# A nanobody interface on the Mucin-19 VWFD domain

A helical tryptophan marks this site on the VWFD domain of human Mucin-19, alongside strand residues and a methionine-bearing loop.

Target sequence: GRCKVEGSSLTTFDGVKYNFPGNCHFLAVHNEDWSISVELRPCPSGQTGTCLNSVTLLLNSSVPVDKYVFNSDGTVTNDKIRNQGYYYSDKIQIFNASSSYLQVETYFHVKLQIQIVPVMQLYVSMPPNQFTDTVGLCGSYNNKAEDDFMSSQNILEKTSQAFANSWEMMSCPKGNPSSCI

Starting nanobody: QVQLVESGGGLVQAGGSLRLSCAASRYTLSDYIMAWFRRAPGKEREFVAAIDEDGSITYYADSVKGRFTISRDHAKNTVSLQMNSLRPEDTAVYYCAIRLVLLRRFSERLADYWGQGTRVTVSA

Co-folded model of the target and the binder:
């Protein structure tokens, strides 16, 4: 299964679909060794709805922690990346799979496919049975759809809104979406 | 294994001040978001303050804004919490923690490295 972030349409690893027109930064997939977060924003001029504006990948497999920000224009922000288009190390490969897609492959076989054109969309895949303790907007990858709405407070939420909002990151201003930069 | 050690706790009168410090072995704290949490008797752990990796961005719980200041000392590899205008409600065990990510709400579901805690008691 893949976790999908397609504007406000989300699909968990276990296939549960929900709509979340969020604003600002949310934790999508997290464990102690790595983390993926997403930035959701109102779509640009003349368009209603929610757009994915950026994706952040943290790798805690090295010191210092390695941070990659994938921007909606297809650029990647990281202190080791000098040229856009391709980056390779023993931990991660980042390359344009096509004119429309950025591919990210980690040494532990978590993969991100990031559509850039026409709009940013995120697809996360993981090996089955390797990361069953992950948390976030993508739920747990444990073949139990009934616990996919378990919040950050360890509460099984009745609504997708309450579940998804529990993953809001501190960098977002309290109650003021226009100040999320 | 990371060991975080808090210090600076104690007994203080209401209106007084304390400075807590957090030090780590084997980790450079400027590589991480660092946070302070507290646990009052009979209550759940709650967020107090956090500071980003380079110290340029700080976060505070509403209950402590304007009274508490979090800061880093890169040379000493420490993070401090200056607590002014203390109130009896601030009585708690204070913990420092290393964070990969910081949610608006405290979550035990995120794996963290915690210190042992330092006790602060504010008498009326």
């Amino acid at each position: 299964g893949r976790c999908k972030v397609e504007g406000s349409s989300l699909t968990t690893f276990d296939g549960v679909k929900y709509n979340f027109p969020g604003n600002c930064h949310f934790l999508a997939v997290h464990n102690e060794d790595w983390s993926i977060s997403v930035e959701l924003r109102p779509c640009p001029s003349g368009q209603t709805g929610t757009c994915l504006n950026s994706v952040t990948l943290l790798l805690n497999s090295s010191v210092p922690v390695d941070k990659y920000v994938f921007n909606s224009d297809g650029t990647v922000t990281n202190d080791k990346i000098r040229n856009q288009g391709y980056y390779y190390s023993d931990k991660i490969q980042i390359f344009n799979a096509s004119s429309s897609y950025l591919q990210v492959e980690t040494y532990f076989h978590v993969k991100l496919q990031i559509q850039i054109v026409p709009v940013m969309q995120l697809y996360v895949s993981m090996p089955p049975n390797q990361f069953t303790d992950t948390v976030g907007l993508c739920g747990s990858y444990n073949n139990k759809a009934e616990d996919d709405f378990m919040s950050s407070q360890n509460i099984l939420e009745k609504t997708s809104q309450a579940f998804a909002n529990s993953w809001e990151m501190m960098s977002c201003p309290k109650g003021n979406p226009s100040s999320c930069i | 294994q990371v060991q975080l050690v808090e210090s600076g706790g104690g007994l203080v009168q209401a209106g007084g001040s304390l400075r807590l410090s957090c030090a780590a072995s084997r980790y450079t704290l400027s590589d991480y978001i660092m946070a302070w949490f507290r646990r009052a008797p009979g209550k759940e752990r709650e967020f107090v303050a956090a500071i980003d990796e380079d110290g340029s961005i700080t976060y505070y719980a509403d209950s402590v804004k304007g009274r508490f200041t979090i800061s880093r000392d890169h040379a000493k590899n420490t993070v401090s919490l200056q607590m002014n205008s203390l109130r009896p409600e601030d009585t708690a065990v204070y913990y420092c923690a290393i964070r990969l990510v910081l949610l608006r709400r405290f979550s035990e579901r995120l794996a963290d490295y915690w210190g042992q805690g330092t006790r602060v008691t504010v008498s009326a």

Every structure and outcome here reflects a computational view of the interface, not a laboratory measurement. Numbering runs sequentially along each chain, without an antibody scheme. Each variant is built on and compared with the working design, the best so far.

## CDR3 and its flanks

The first variant puts isoleucine in place of binder Asp112, which has no stable target contact. The predicted binding outcome is a gain, and the mutation is kept. Ile112 rests against target Glu32, and removing a negative charge near that glutamate may also help.

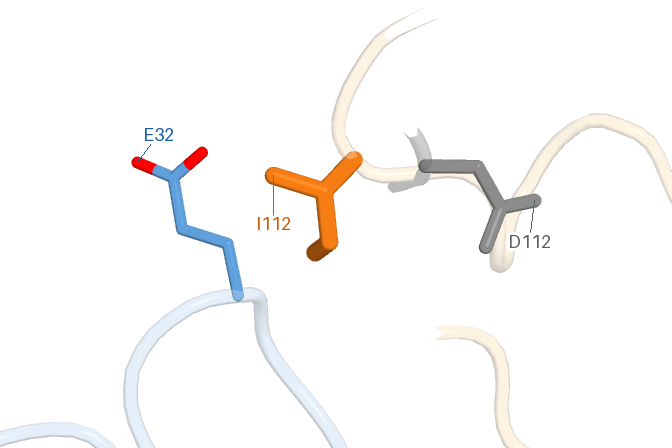
Isoleucine (orange) in place of binder Asp112 (gray), with target Glu32 in blue. Here and below, any dashes link polar atoms that lie close in one sampled model; the discussion ignores those that don't recur across predictions.

Next come histidine, tyrosine and phenylalanine in place of binder Arg99, Leu102 and Arg109. Arg99 has no regular partner, Leu102 pairs backbones with target Met170, and Arg109 hydrogen-bonds to target Ser151 and Asn154. In short, binding is likely far worse, and the variant is dropped. No reliable pose emerges, so the cause cannot be assigned.

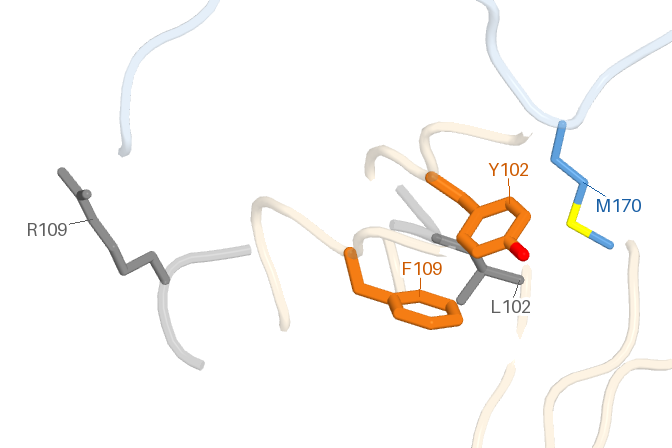
Tyrosine and phenylalanine in place of binder Leu102 and Arg109, with target Met170 and the old binder overlaid on the new pose.

Leucine in place of binder Arg105 alters a residue that touches target Ser166 and hydrogen-bonds through its backbone to target Gln153. The modelled outcome for target engagement is no change, and arginine stays. Leucine preserves both interactions, suggesting that the charge is dispensable.

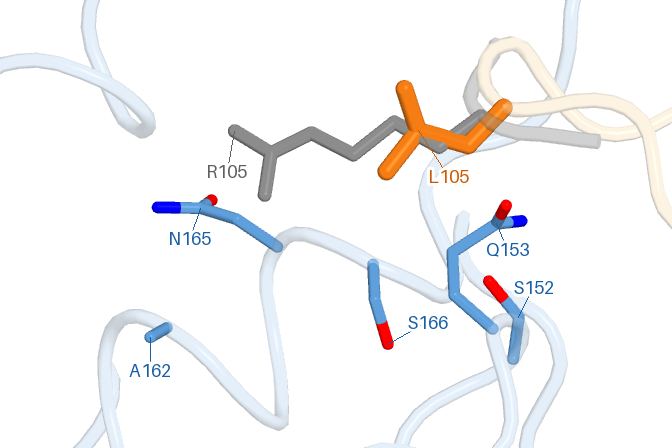
Leucine in place of binder Arg105, with target Gln153 and Ser166.

Phenylalanine in place of binder Leu110 enlarges a side chain lying against target Leu27 and His30. It would seem to leave predicted affinity where it was, and is not adopted. The ring meets target His30, Val135 and Trp167, but binder Arg104 and Ser107 lose hydrogen bonds, perhaps offsetting any benefit.

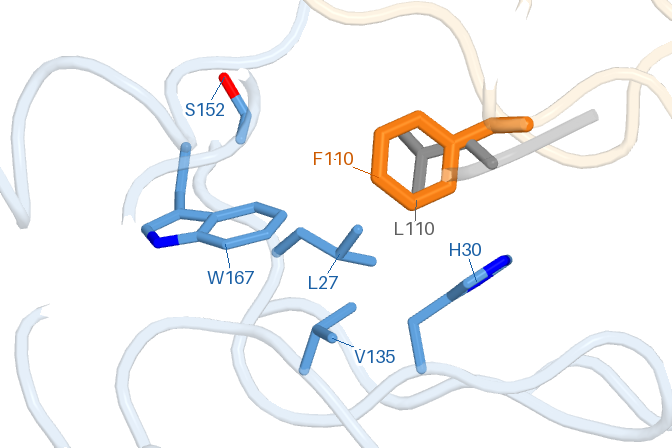
Phenylalanine in place of binder Leu110, with target Leu27, His30, Val135 and Trp167.

A combined variant has leucine in place of binder Arg99 and Arg105, phenylalanine in place of Leu102, and isoleucine in place of Leu110. Arg99 has no steady partner; the others touch target Gln153 and Ser166, Met170, and Leu27 and His30, respectively. Against the working design, the computed binding outcome is a gain, and all four are kept. Phe102 retains the backbone pairing with target Met170, while Ile110 adds a backbone hydrogen bond to target His30. That bond may contribute, but no mutation can be credited alone.

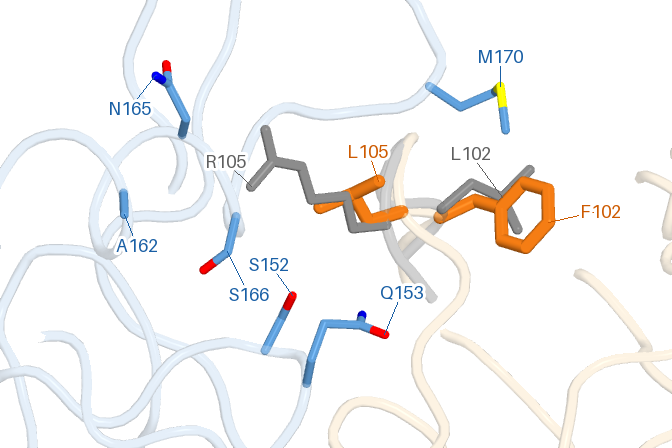
Phenylalanine and leucine in place of binder Leu102 and Arg105, with target Gln153, Ser166 and Met170.

Serine, tyrosine and isoleucine then stand in place of binder Val101, Leu103 and Arg104. The first two together cover target Leu27, Trp167 and Met169, while Arg104 forms a salt bridge with target Glu168. Put briefly, much weaker binding is expected, and the variant is set aside. There is no dependable pose, though a disrupted hydrophobic fit and the missing charge are plausible causes.

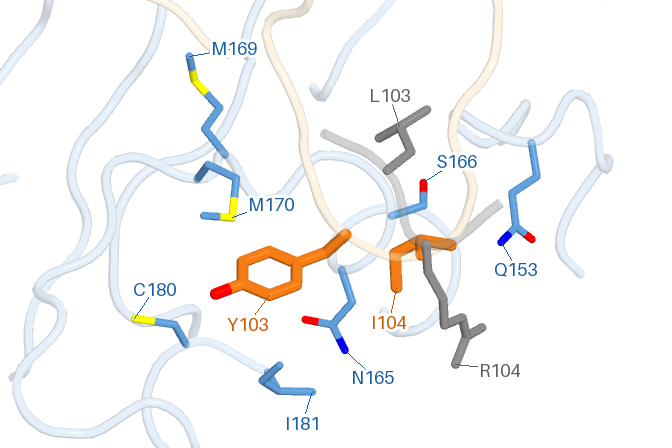
Tyrosine and isoleucine in place of binder Leu103 and Arg104, with target Met169 and Met170 and the old binder overlaid on the new pose.

## CDR1 and CDR2

Leucine, phenylalanine and serine go in place of binder Tyr27, Leu29 and Asp54, none of which consistently touches the target. The predicted outcome for engagement is a slight improvement, and all three carry forward. The new residues also lack stable contacts, so the interface offers no explanation.

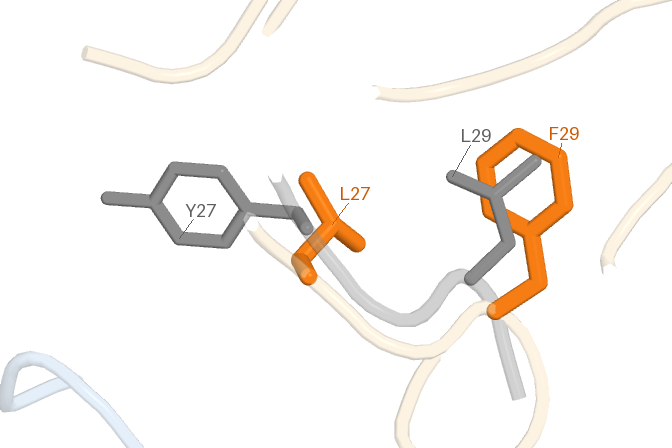
Leucine and phenylalanine in place of binder Tyr27 and Leu29, with no target residue near enough to draw.

Asparagine in place of binder Thr28 and Asp52, with valine in place of Ile33, also alters residues without steady target partners. These mutations appear to leave modelled affinity unchanged and are not retained. None of the replacements engages the target, which may explain the indifference.

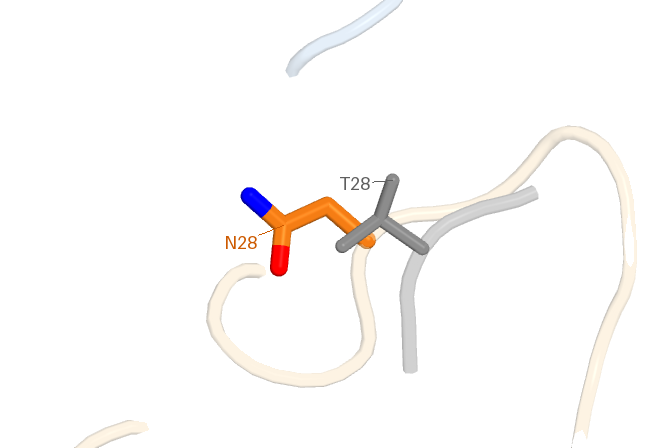
Asparagine in place of binder Thr28, with no target residue near enough to draw.

## CDR3 against the target's strands and loops

Histidine, tyrosine and asparagine go in place of binder Ser107, Arg109 and Ile110. These hydrogen-bond respectively to target Ser152; to Met150, Ser151 and Asn154; and to His30. The predicted binding outcome is a large loss, and the working design stands. The pose shifts, and although Asn110 bonds to target His30, His107 and Tyr109 find no stable partners. Losing the polar network probably loosens this end of CDR3.

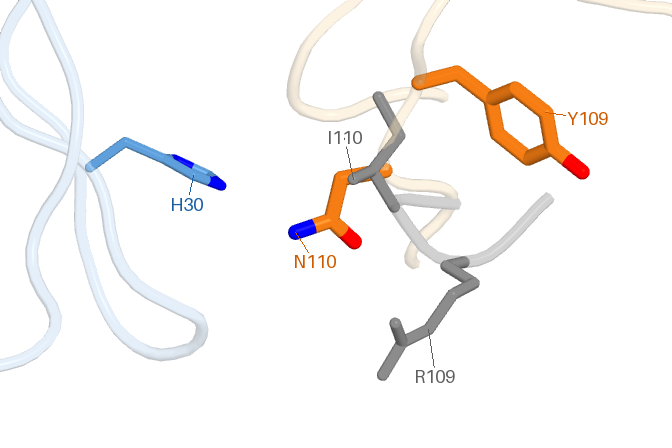
Tyrosine and asparagine in place of binder Arg109 and Ile110, with target His30 and the old binder overlaid on the new pose.

Tyrosine in place of binder Leu100 changes a residue nestled against target His30, Asn60 and Val65. In short, binding is likely unchanged, and leucine remains. Tyrosine reaches further, hydrogen-bonding to the target backbone at Asn31, Trp34 and Ser35. The cost of stripping water from its hydroxyl may cancel the added contacts.

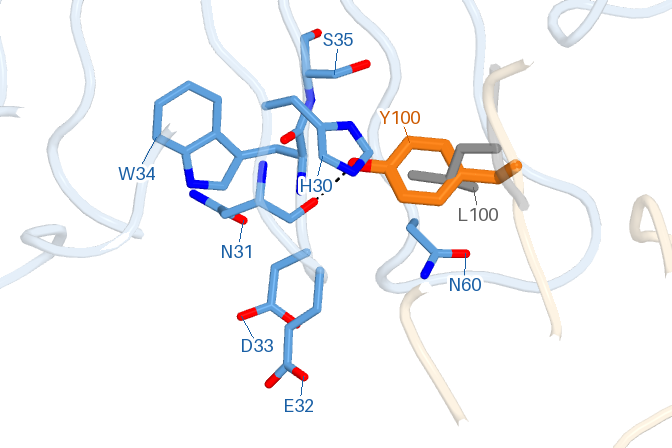
Tyrosine in place of binder Leu100, with target His30, Asn31, Trp34 and Ser35.

Valine in place of binder Leu103 shortens a side chain touching target Leu27, Trp167 and Met169. The computed outcome for engagement is a large loss, and the mutation is discarded. Of those partners, valine reaches only Leu27, suggesting that leucine's length is needed to fill this hydrophobic patch.

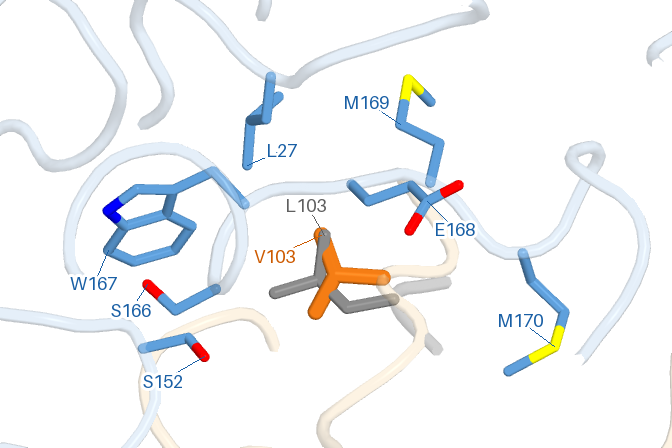
Valine in place of binder Leu103, with target Leu27, Trp167 and Met169.

Phenylalanine, tryptophan and tyrosine go in place of binder Leu100, Val101 and Arg104. Leu100 meets target His30, Asn60 and Val65; Val101 meets target Leu27 and Met169; and Arg104 bonds to the target backbone at Glu168, Met170 and Cys172. This would seem to leave predicted affinity far lower, and the variant is dropped. The rings make extensive contacts, but binder Leu103 loses target Leu27 and binder Tyr32 loses its bond to target Asn60. The combined bulk may unseat neighbouring residues.

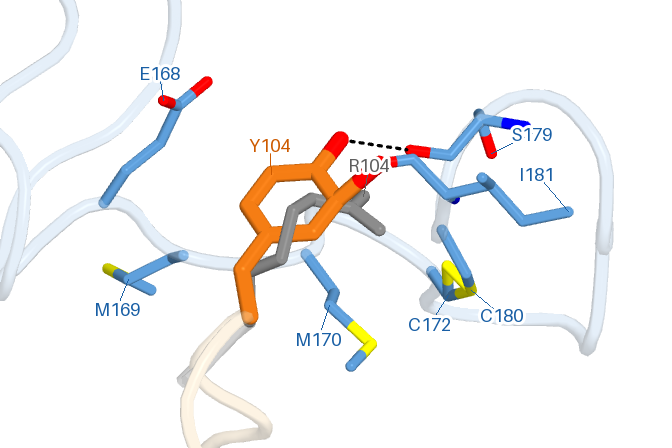
Tyrosine in place of binder Arg104, with target Glu168, Met170, Cys180 and Ile181.

## CDR1 and the base of CDR3

Glycine in place of binder Ile33 removes a side chain with no persistent target contact. The modelled binding outcome is a gain, and glycine is kept. It makes no stable contact either, but binder Leu100 now reaches target Leu58. Extra room or flexibility may let CDR3 settle, which the earlier, more conservative valine might not allow.

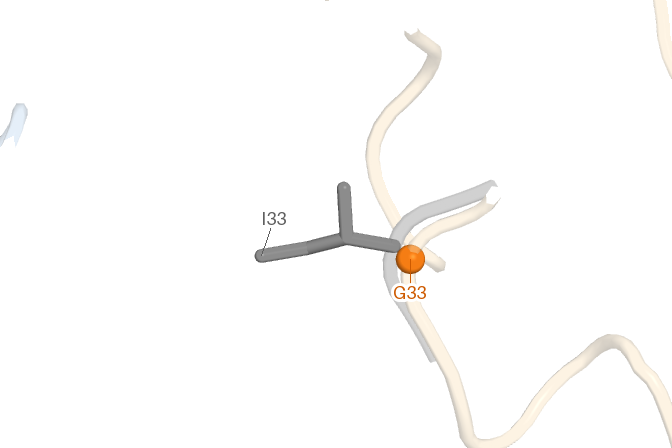
Glycine in place of binder Ile33, with no target residue near enough to draw.

Alanine, leucine and lysine go in place of binder Leu99, Ile110 and Ile112. Leu99 has no regular partner, Ile110 bonds through its backbone to target His30, and Ile112 touches target Glu32. In brief, binding is likely far worse, and the mutations are not kept. Lys112 gains a salt bridge with target Asp33, but the His30 bond disappears and binder Phe102 no longer rests against target Met170. A disturbed loop base could be responsible, though no mutation is isolated.

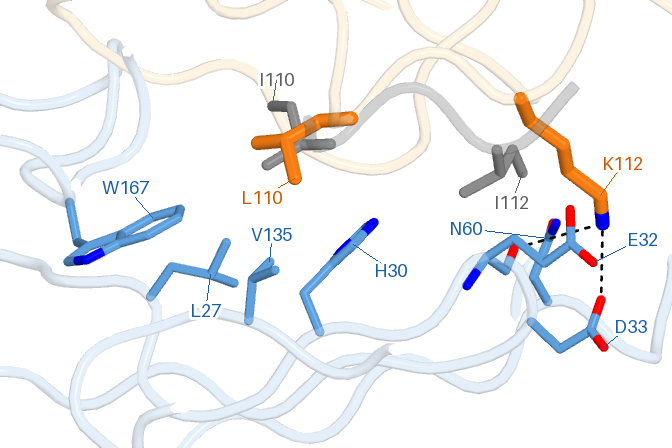
Leucine and lysine in place of binder Ile110 and Ile112, with target His30, Glu32 and Asp33.

## The whole interface

The best design is the Gly33 variant, which also carries binder Leu27, Phe29, Ser54, Leu99, Phe102, Leu105, Ile110 and Ile112. It is predicted to bind far better than the starting nanobody, with a confidently modelled interface.

Final sequence: QVQLVESGGGLVQAGGSLRLSCAASRLTFSDYGMAWFRRAPGKEREFVAAIDESGSITYYADSVKGRFTISRDHAKNTVSLQMNSLRPEDTAVYYCAILLVFLRLFSERIAIYWGQGTRVTVSA

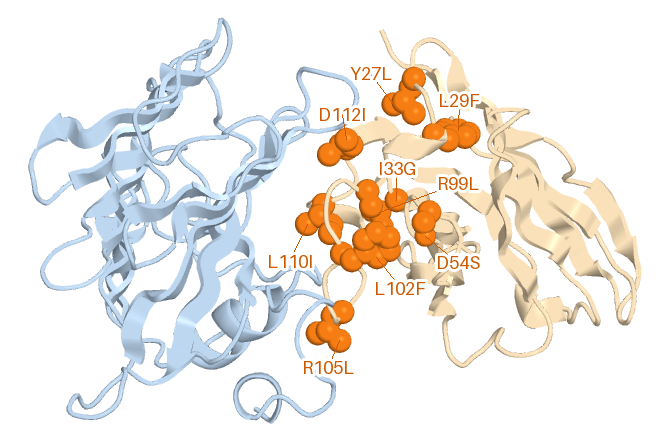
The final complex, with the target pale blue, the binder pale orange and side chains that differ from the start as orange spheres.

The predictions favor a CDR3 with a hydrophobic centre of moderate bulk. Binder Leu103, the best-supported requirement, covers target Leu27, Trp167 and Met169, with Val101 and Leu100 alongside. Binder positions 102 and 104 pair backbones with target Met170 and Glu168, and Arg104 adds a salt bridge. Evidence from combined mutations supports polar Ser107 and Arg109 against the target's Met150–Asn154 loop, and a hydrophobic residue at 110 beside target His30. Single mutations favor isoleucine over aspartate at binder position 112 and glycine over isoleucine at 33, while 105 accepts arginine or leucine.

The predictions argue against shortening binder Leu103, crowding positions 100, 101 and 104 with aromatics together, or trading the hydrogen-bonding residues at 107 and 109 for rings. Added contacts alone do not ensure better predicted binding.